Biochemist: The target is a bacterial selenophosphate synthetase: MSENSIRLTQYSHGAGCGCKISPKVLETILHSEQAKFVDPNLLVGNETRDDAAVYDLGNGTSVISTTDFFMPIVDNPFDFGRIAATNAISDIFAMGGKPIMAIAILGWPINKLSPEIAREVTEGGRYACRQAGIALAGGHSIDAPEPIFGLAVTGIVPTERVKKNSTAQAGCKTVPDETAGDRRSYHG

The starting design is a 64-residue minibinder: PDPFEFLSEDEWKRQRRFLMADMFKILRRSDNDDAIEFLAERHSFDDEDDRKVLREALELFERR

The two are predicted to dock like this:
Amino acid sequence: MSENSIRLTQYSHGAGCGCKISPKVLETILHSEQAKFVDPNLLVGNETRDDAAVYDLGNGTSVISTTDFFMPIVDNPFDFGRIAATNAISDIFAMGGKPIMAIAILGWPINKLSPEIAREVTEGGRYACRQAGIALAGGHSIDAPEPIFGLAVTGIVPTERVKKNSTAQAGCKTVPDETAGDRRSYHG
Amino acid sequence: PDPFEFLSEDEWKRQRRFLMADMFKILRRSDNDDAIEFLAERHSFDDEDDRKVLREALELFERR
């Protein structure tokens, strides 16, 4: 079996690039009529899905939790794994943080693509984690119609140095209805 | 080293730039402009230095 002959993008619709849910559709999915759970220590919430959540531990340190995954956007399995993991890890840095560990998210069409190719993807992810100085400490996998890979990454940041990416800053700055008491963005 | 020790500002910038450069090096090897654009849309540009690095990487890919 030759990894160099496989073209992973052939197994994802839109070659992976079309898998992003539009902001309008995401707003519908995340909308909730349940009573909002408000935690003042949750400094950055899920108003901006592209970013991490940041929780103030109360001792000058905040914890960052992020997750990101997508379908293949390059053909080589090892490179796909490296790219997906690096992208997820970079979300910790985008918040001003330091990554400390990651776990994998894997979806694999086991009837279409061999598990050996999936292993190459996870090896790419493990390589990226090693380059970032963290362990790929576990994961979860499912049988899925198209391949998916990414990470959930945990990081830490001094609470005073929390950074926001442009989408998080926009969402956190002033979802207009939130500052007026509306809670639509807390629950999506 | 203490796993809970924070990065200095300079270390944080270096490590983030290393990750971005590593990712775009792989993308350059794959010669996939659509993947480059996809990943560029997903990244935060909170720092002018980071925005400059990404713009320069994108310009290099476009020149090919």
């Amino acid at each position: 079996m030759s990894e160099n002959s496989i073209r992973l993008t052939q197994y994802s619709h839109g070659a992976g690039c079309g898998c992003k849910i539009s902001p309008k559709v995401l707003e519908t999915i995340l909308h909730s009529e349940q009573a909002k759970f408000v935690d003042p220590n949750l400094l950055v919430g899920n108003e901006t899905r592209d970013d991490a959540a940041v929780y103030d531990l109360g001792n000058g340190t905040s914890v960052i939790s992020t997750t990101d995954f997508f379908m293949p956007i390059v053909d080589n399995p090892f490179d796909f794994g490296r790219i997906a993991a690096t992208n997820a890890i970079s979300d910790i840095f985008a918040m001003g943080g330091k990554p400390i560990m990651a776990i994998a998210i894997l979806g694999w069409p086991i009837n279409k693509l061999s598990p050996e190719i999936a292993r190459e993807v996870t090896e790419g992810g493990r390589y990226a984690c090693r380059q970032a100085g963290i362990a790929l400490a576990g994961g979860h996998s499912i049988d899925a119609p198209e391949p998916i890979f990414g990470l959930a990454v945990t990081g830490i940041v001094p609470t005073e140095r929390v950074k926001k990416n442009s989408t998080a800053q926009a969402g956190c700055k002033t979802v207009p209805d939130e500052t007026a008491g509306d809670r639509r963005s807390y629950h999506g | 080293p203490d796993p809970f020790e924070f990065l200095s500002e300079d270390e944080w910038k270096r490590q983030r730039r290393f990750l971005m450069a590593d990712m775009f090096k792989i993308l350059r090897r794959s010669d996939n402009d659509d993947a480059i654009e996809f990943l560029a849309e997903r990244h935060s540009f909170d720092d002018e230095d980071d925005r400059k690095v990404l713009r320069e990487a994108l310009e290099l890919f476009e020149r090919r």

How does it sit?

Structural biologist: The predictions cannot place it reliably. Every structure and outcome here is computed, not measured.

Biochemist: The first mutant combines p.Arg42Lys in binder helix 2 and p.Asp50Asn in helix 3, neither position having defined contacts yet. What does that do to the complex?

Structural biologist: It is predicted to strengthen it, making this the best design so far. Lys42 forms salt bridges with target Asp68 and Asp91 and hydrogen-bonds to Asn87, while Asn50 finds no consistent partner. The acidic site plausibly suits lysine, but arginine is positive too, and neither substitution is tested alone.

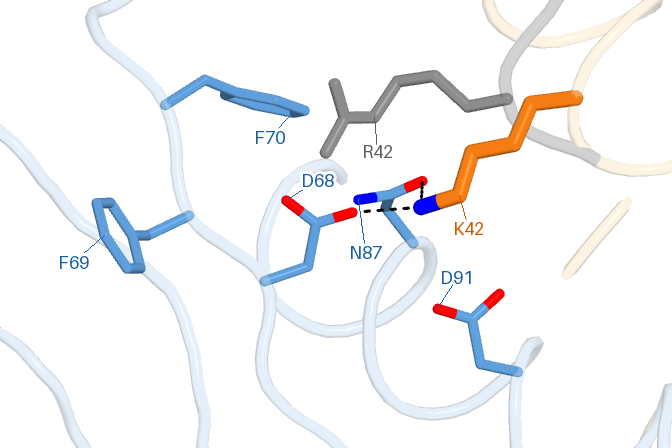
p.Arg42Lys near target Asp68, Asn87 and Asp91, with the old side chain gray, the new one orange and target residues blue. Dashes in these pictures mark polar contacts in a single prediction; only those that persist from model to model count as bonds in the text.

Biochemist: Next come p.Pro3Gln and p.Leu19Gln. The backbone of loop residue Pro3 hydrogen-bonds to target Lys98, and Leu19, in helix 1, rests against target Ala128, Gln131 and Ala132. Does binding improve?

Structural biologist: No, predicted binding declines. The binder shifts, Gln3 has no lasting contact, and Gln19 meets target Phe93. Losing leucine's nonpolar packing may hurt, though either substitution could be responsible.

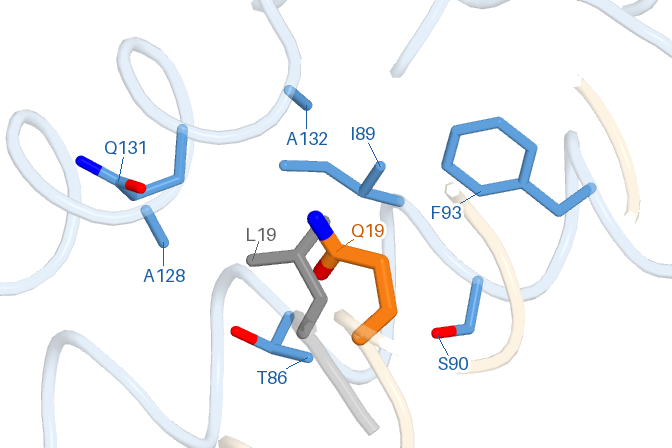
p.Leu19Gln with target Phe93, Ala128, Gln131 and Ala132.

Biochemist: Gln15, in helix 1, touches target Ala132. Which way does p.Gln15Phe shift affinity?

Structural biologist: Sharply downward, in the prediction. The binder no longer has a reliable placement. Perhaps the rigid ring cannot fit where flexible glutamine does.

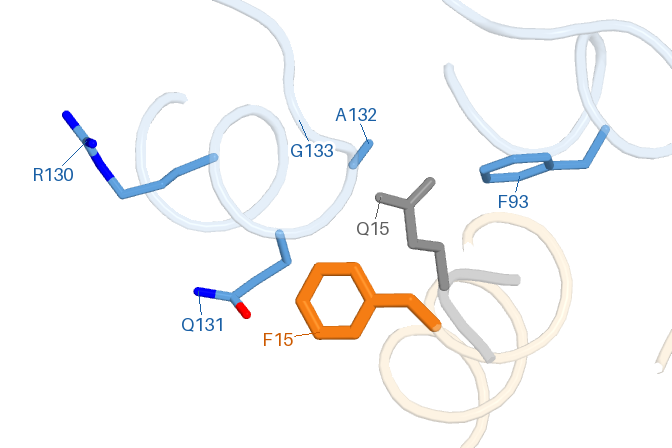
p.Gln15Phe laid onto the earlier design's pose, near target Phe93, Gln131 and Ala132.

Biochemist: In that helix, Arg16 lies against target Phe93 and Asp22 pairs with target Arg82. If we make p.Arg16Ala and p.Asp22Glu, do we lose affinity?

Structural biologist: Yes, predicted affinity falls steeply, and the pose becomes uncertain. Alanine may leave Phe93 uncovered, or the longer glutamate may misalign the salt bridge; this mutant cannot separate the two.

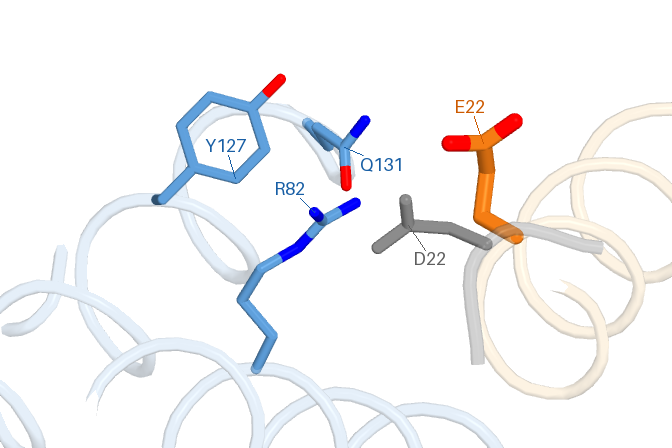
p.Asp22Glu with target Arg82, Tyr127 and Gln131.

Biochemist: Back to Leu19, against target Ala128, Gln131 and Ala132. Could p.Leu19Glu weaken the interaction?

Structural biologist: Yes, it is predicted to. Glu19 trades those neighbours for target Phe93, as glutamine did. Both results suggest that this largely nonpolar patch prefers a hydrophobic side chain.

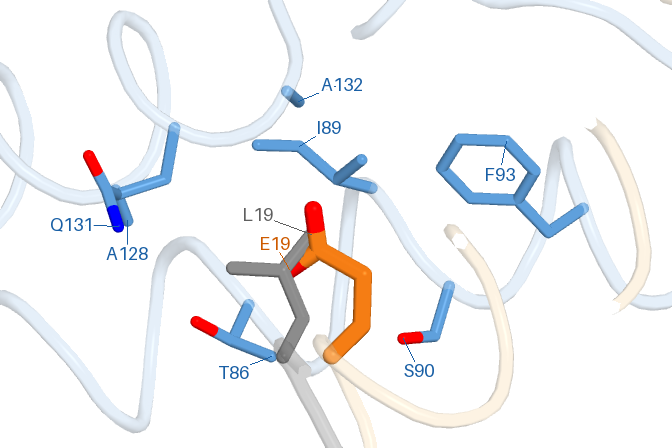
p.Leu19Glu with target Phe93, Ala128, Gln131 and Ala132.

Biochemist: His43, in helix 2, hydrogen-bonds to target Asn87, while the terminal Arg64 has no regular partner. What do p.His43Tyr and p.Arg64Asp do to the complex?

Structural biologist: They are predicted to weaken it. Tyr43 keeps the hydrogen bond and also reaches target Ser90, and Asp64 stays free, so the contacts do not explain the loss.

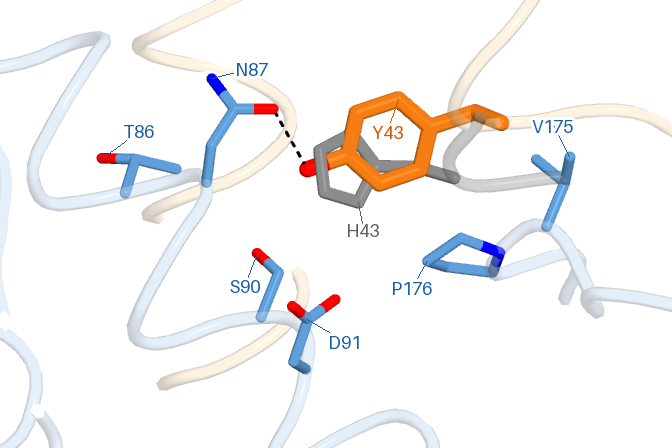
p.His43Tyr with target Asn87, Ser90 and Asp91.

Biochemist: Arg16 still lies against target Phe93. Does p.Arg16Phe improve on the best design so far?

Structural biologist: Yes, predicted binding improves greatly, and this becomes the best design so far. Phe16 covers target Phe93 and Ala94, and the pose shifts. Binder Trp12 gains a hydrogen bond to the target Phe93 backbone, and binder His43 bonds to target Asp91 and the Asn87 backbone, though some other contacts disappear. An aromatic ring probably suits this hydrophobic surface better than a charged group.

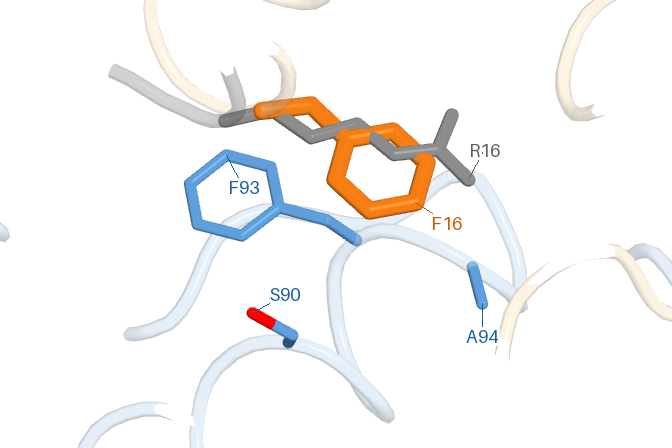
p.Arg16Phe with target Ser90, Phe93 and Ala94.

Biochemist: Ile26, in helix 1, nestles against target Asp79, Arg82 and Ile83. Which way does p.Ile26Glu move affinity?

Structural biologist: Downward, by the prediction. Glu26 gains a salt bridge with target Arg82 but sits near the negative Asp79. Repulsion and poorer nonpolar packing probably outweigh the new pairing.

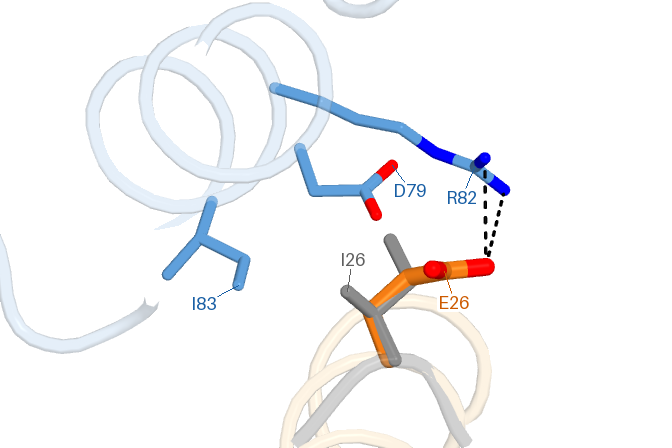
p.Ile26Glu with target Asp79, Arg82 and Ile83.

Biochemist: Arg17, also in helix 1, makes no persistent target contact. Do we lose affinity with p.Arg17Thr?

Structural biologist: No, predicted affinity is about the same. Threonine also stays clear of the target, which probably explains the tolerance. We keep arginine.

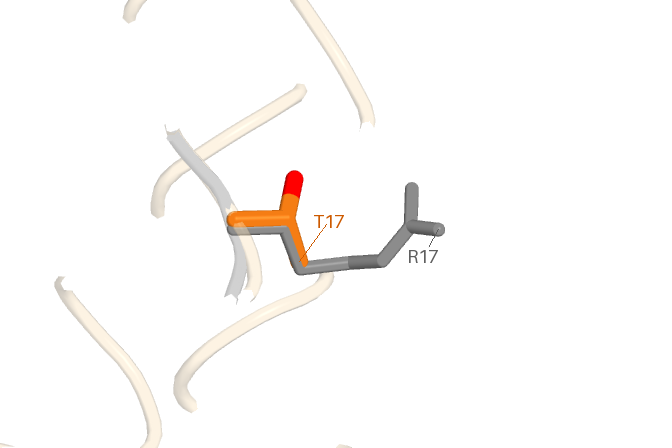
p.Arg17Thr, with no target residue close enough to draw.

Biochemist: Asp47, in the loop after helix 2, forms a salt bridge with target Lys163. Could p.Asp47Ser weaken the interaction?

Structural biologist: Yes, the predicted loss is large. Ser47 only grazes target Lys163 and Lys164, and binder His43 loses its bonds to target Asn87 and Asp91. The salt bridge may hold this whole stretch in place.

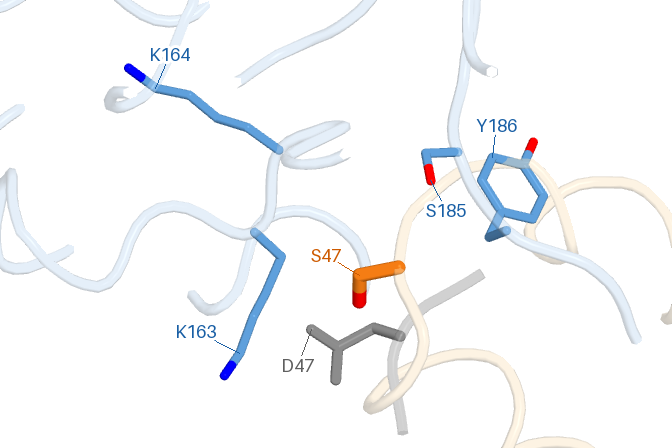
p.Asp47Ser near target Lys163 and Lys164.

Biochemist: Phe6, in the N-terminal loop, sits against target Thr61, Ile156, Val157 and Pro158. What does p.Phe6His do to the complex?

Structural biologist: It is predicted to weaken it. His6 leaves the patch, binder Phe4 moves in, and binder Glu5 loses its backbone bond to target Lys98. Histidine is probably too polar for this site.

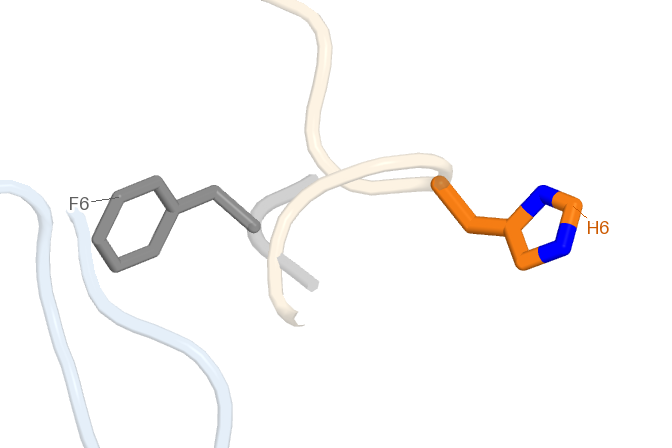
p.Phe6His, with the old binder laid onto the new pose and no target residue close enough to draw.

Biochemist: Arg51, in helix 3, has no stable partner on the target. Does p.Arg51Thr improve binding?

Structural biologist: No, predicted binding is on a par. Thr51 has no partner either, so the position seems to contribute little. Arginine stays.

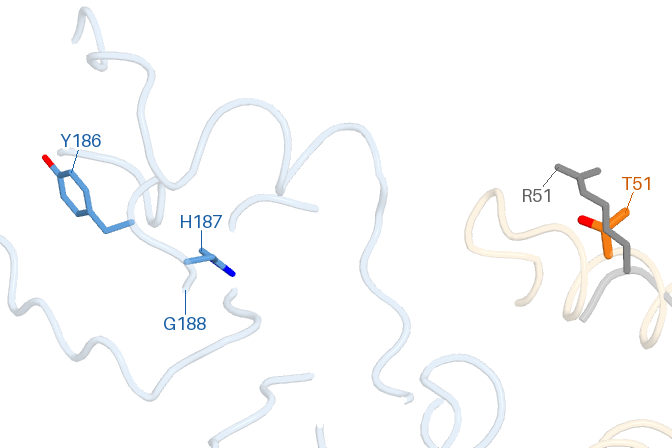
p.Arg51Thr near target Tyr186, His187 and Gly188.

Biochemist: Consider Asp47 again, paired with target Lys163. Which way does p.Asp47Asn shift affinity?

Structural biologist: Predicted affinity drops. Asn47 merely brushes target Ala94, Lys163 and Lys164, and binder His43 again loses contacts with target Asn87. Asparagine keeps aspartate's shape without its charge, so together with serine it points to the charge as what matters.

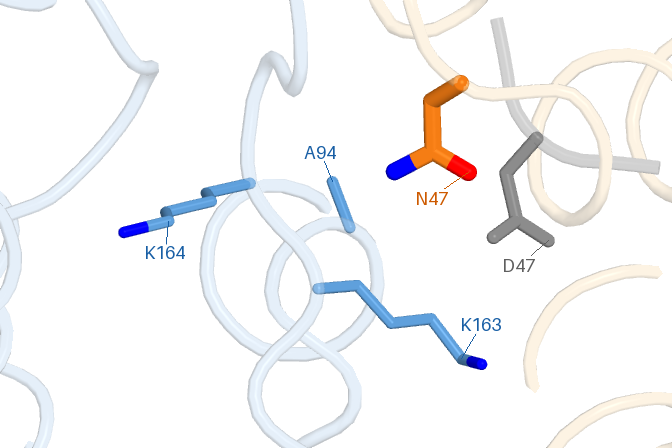
p.Asp47Asn with target Ala94, Lys163 and Lys164.

Biochemist: In the binder's loops, Phe4 skims target Ile100 and Ile156, and Asn32 hydrogen-bonds to the target Ile73 backbone. Do p.Phe4Leu and p.Asn32Gln cost affinity?

Structural biologist: No, affinity is expected to hold. Leu4 makes similarly light contact, and Gln32 loses the bond, just brushing target Ile73 and Val74. Both positions look peripheral, unless their effects cancel. Neither substitution is carried forward.

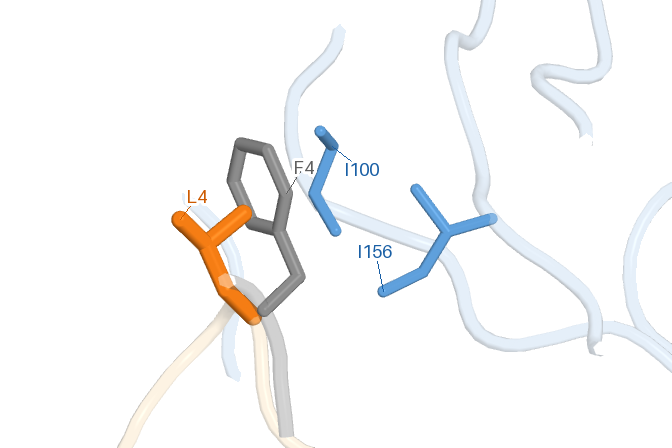
p.Phe4Leu with target Ile100 and Ile156.

Biochemist: Phe45, in the loop after helix 2, contacts target Ala94, Met95, Lys164 and Asn165. Could p.Phe45Thr weaken the interaction?

Structural biologist: Yes, weaker binding is predicted. Thr45 scarcely reaches target Asn165 and Thr167, and binder His43 loses contacts with target Asn87 and Asp91. Threonine is probably too small to fill the ring's space.

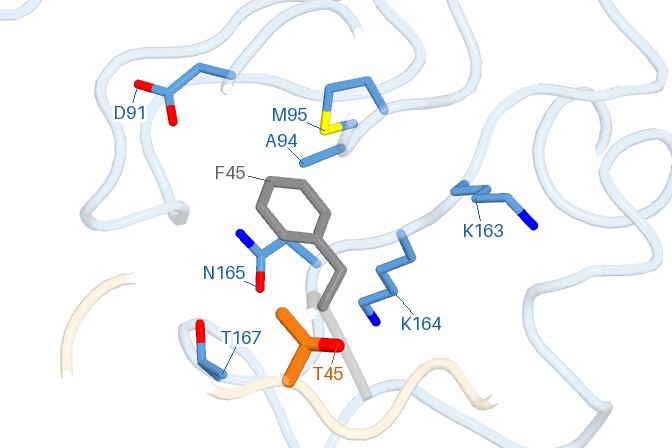
p.Phe45Thr with target Ala94, Met95, Lys164 and Asn165.

Biochemist: Which design is best overall?

Structural biologist: The one carrying p.Arg16Phe, p.Arg42Lys and p.Asp50Asn. It is predicted to bind far better than the start, with a confidently modelled interface in which Asn50 now hydrogen-bonds to target Lys163 and the Ala94 backbone.

Its sequence is: PDPFEFLSEDEWKRQFRFLMADMFKILRRSDNDDAIEFLAEKHSFDDEDNRKVLREALELFERR

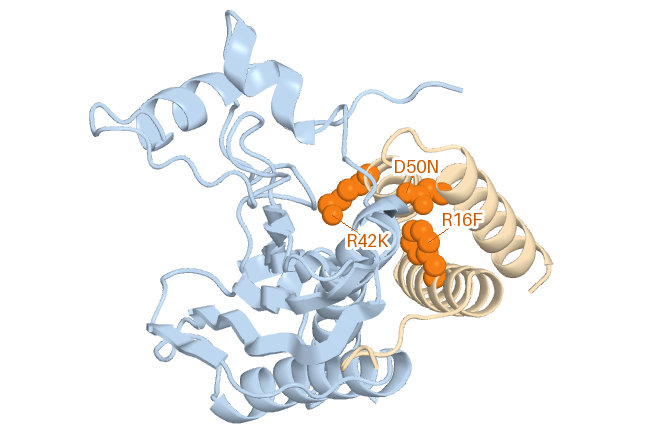
The whole final complex, with the target pale blue, the binder pale orange and side chains that differ from the start as orange spheres.

Biochemist: So what does this target want from a binder?

Structural biologist: The predictions favor hydrophobic side chains on its nonpolar patches: binder Phe16 and Leu19 around target Phe93, Ile26 against Ile83, Phe6 against Ile156 to Pro158, and Phe45 against Ala94 and Met95.

They also favor matched charges, most clearly binder Asp47 with target Lys163. Binder Lys42 pairs with target Asp68 and Asp91, Asp22 pairs with Arg82, and His43 bonds to Asn87 and Asp91, though these positions are only changed alongside others. Binder positions 17 and 51 appear tolerant.

The things to avoid are polar replacements for the hydrophobic anchors, a neutral residue at binder position 47, phenylalanine at 15, and a new salt bridge that brings like charges together.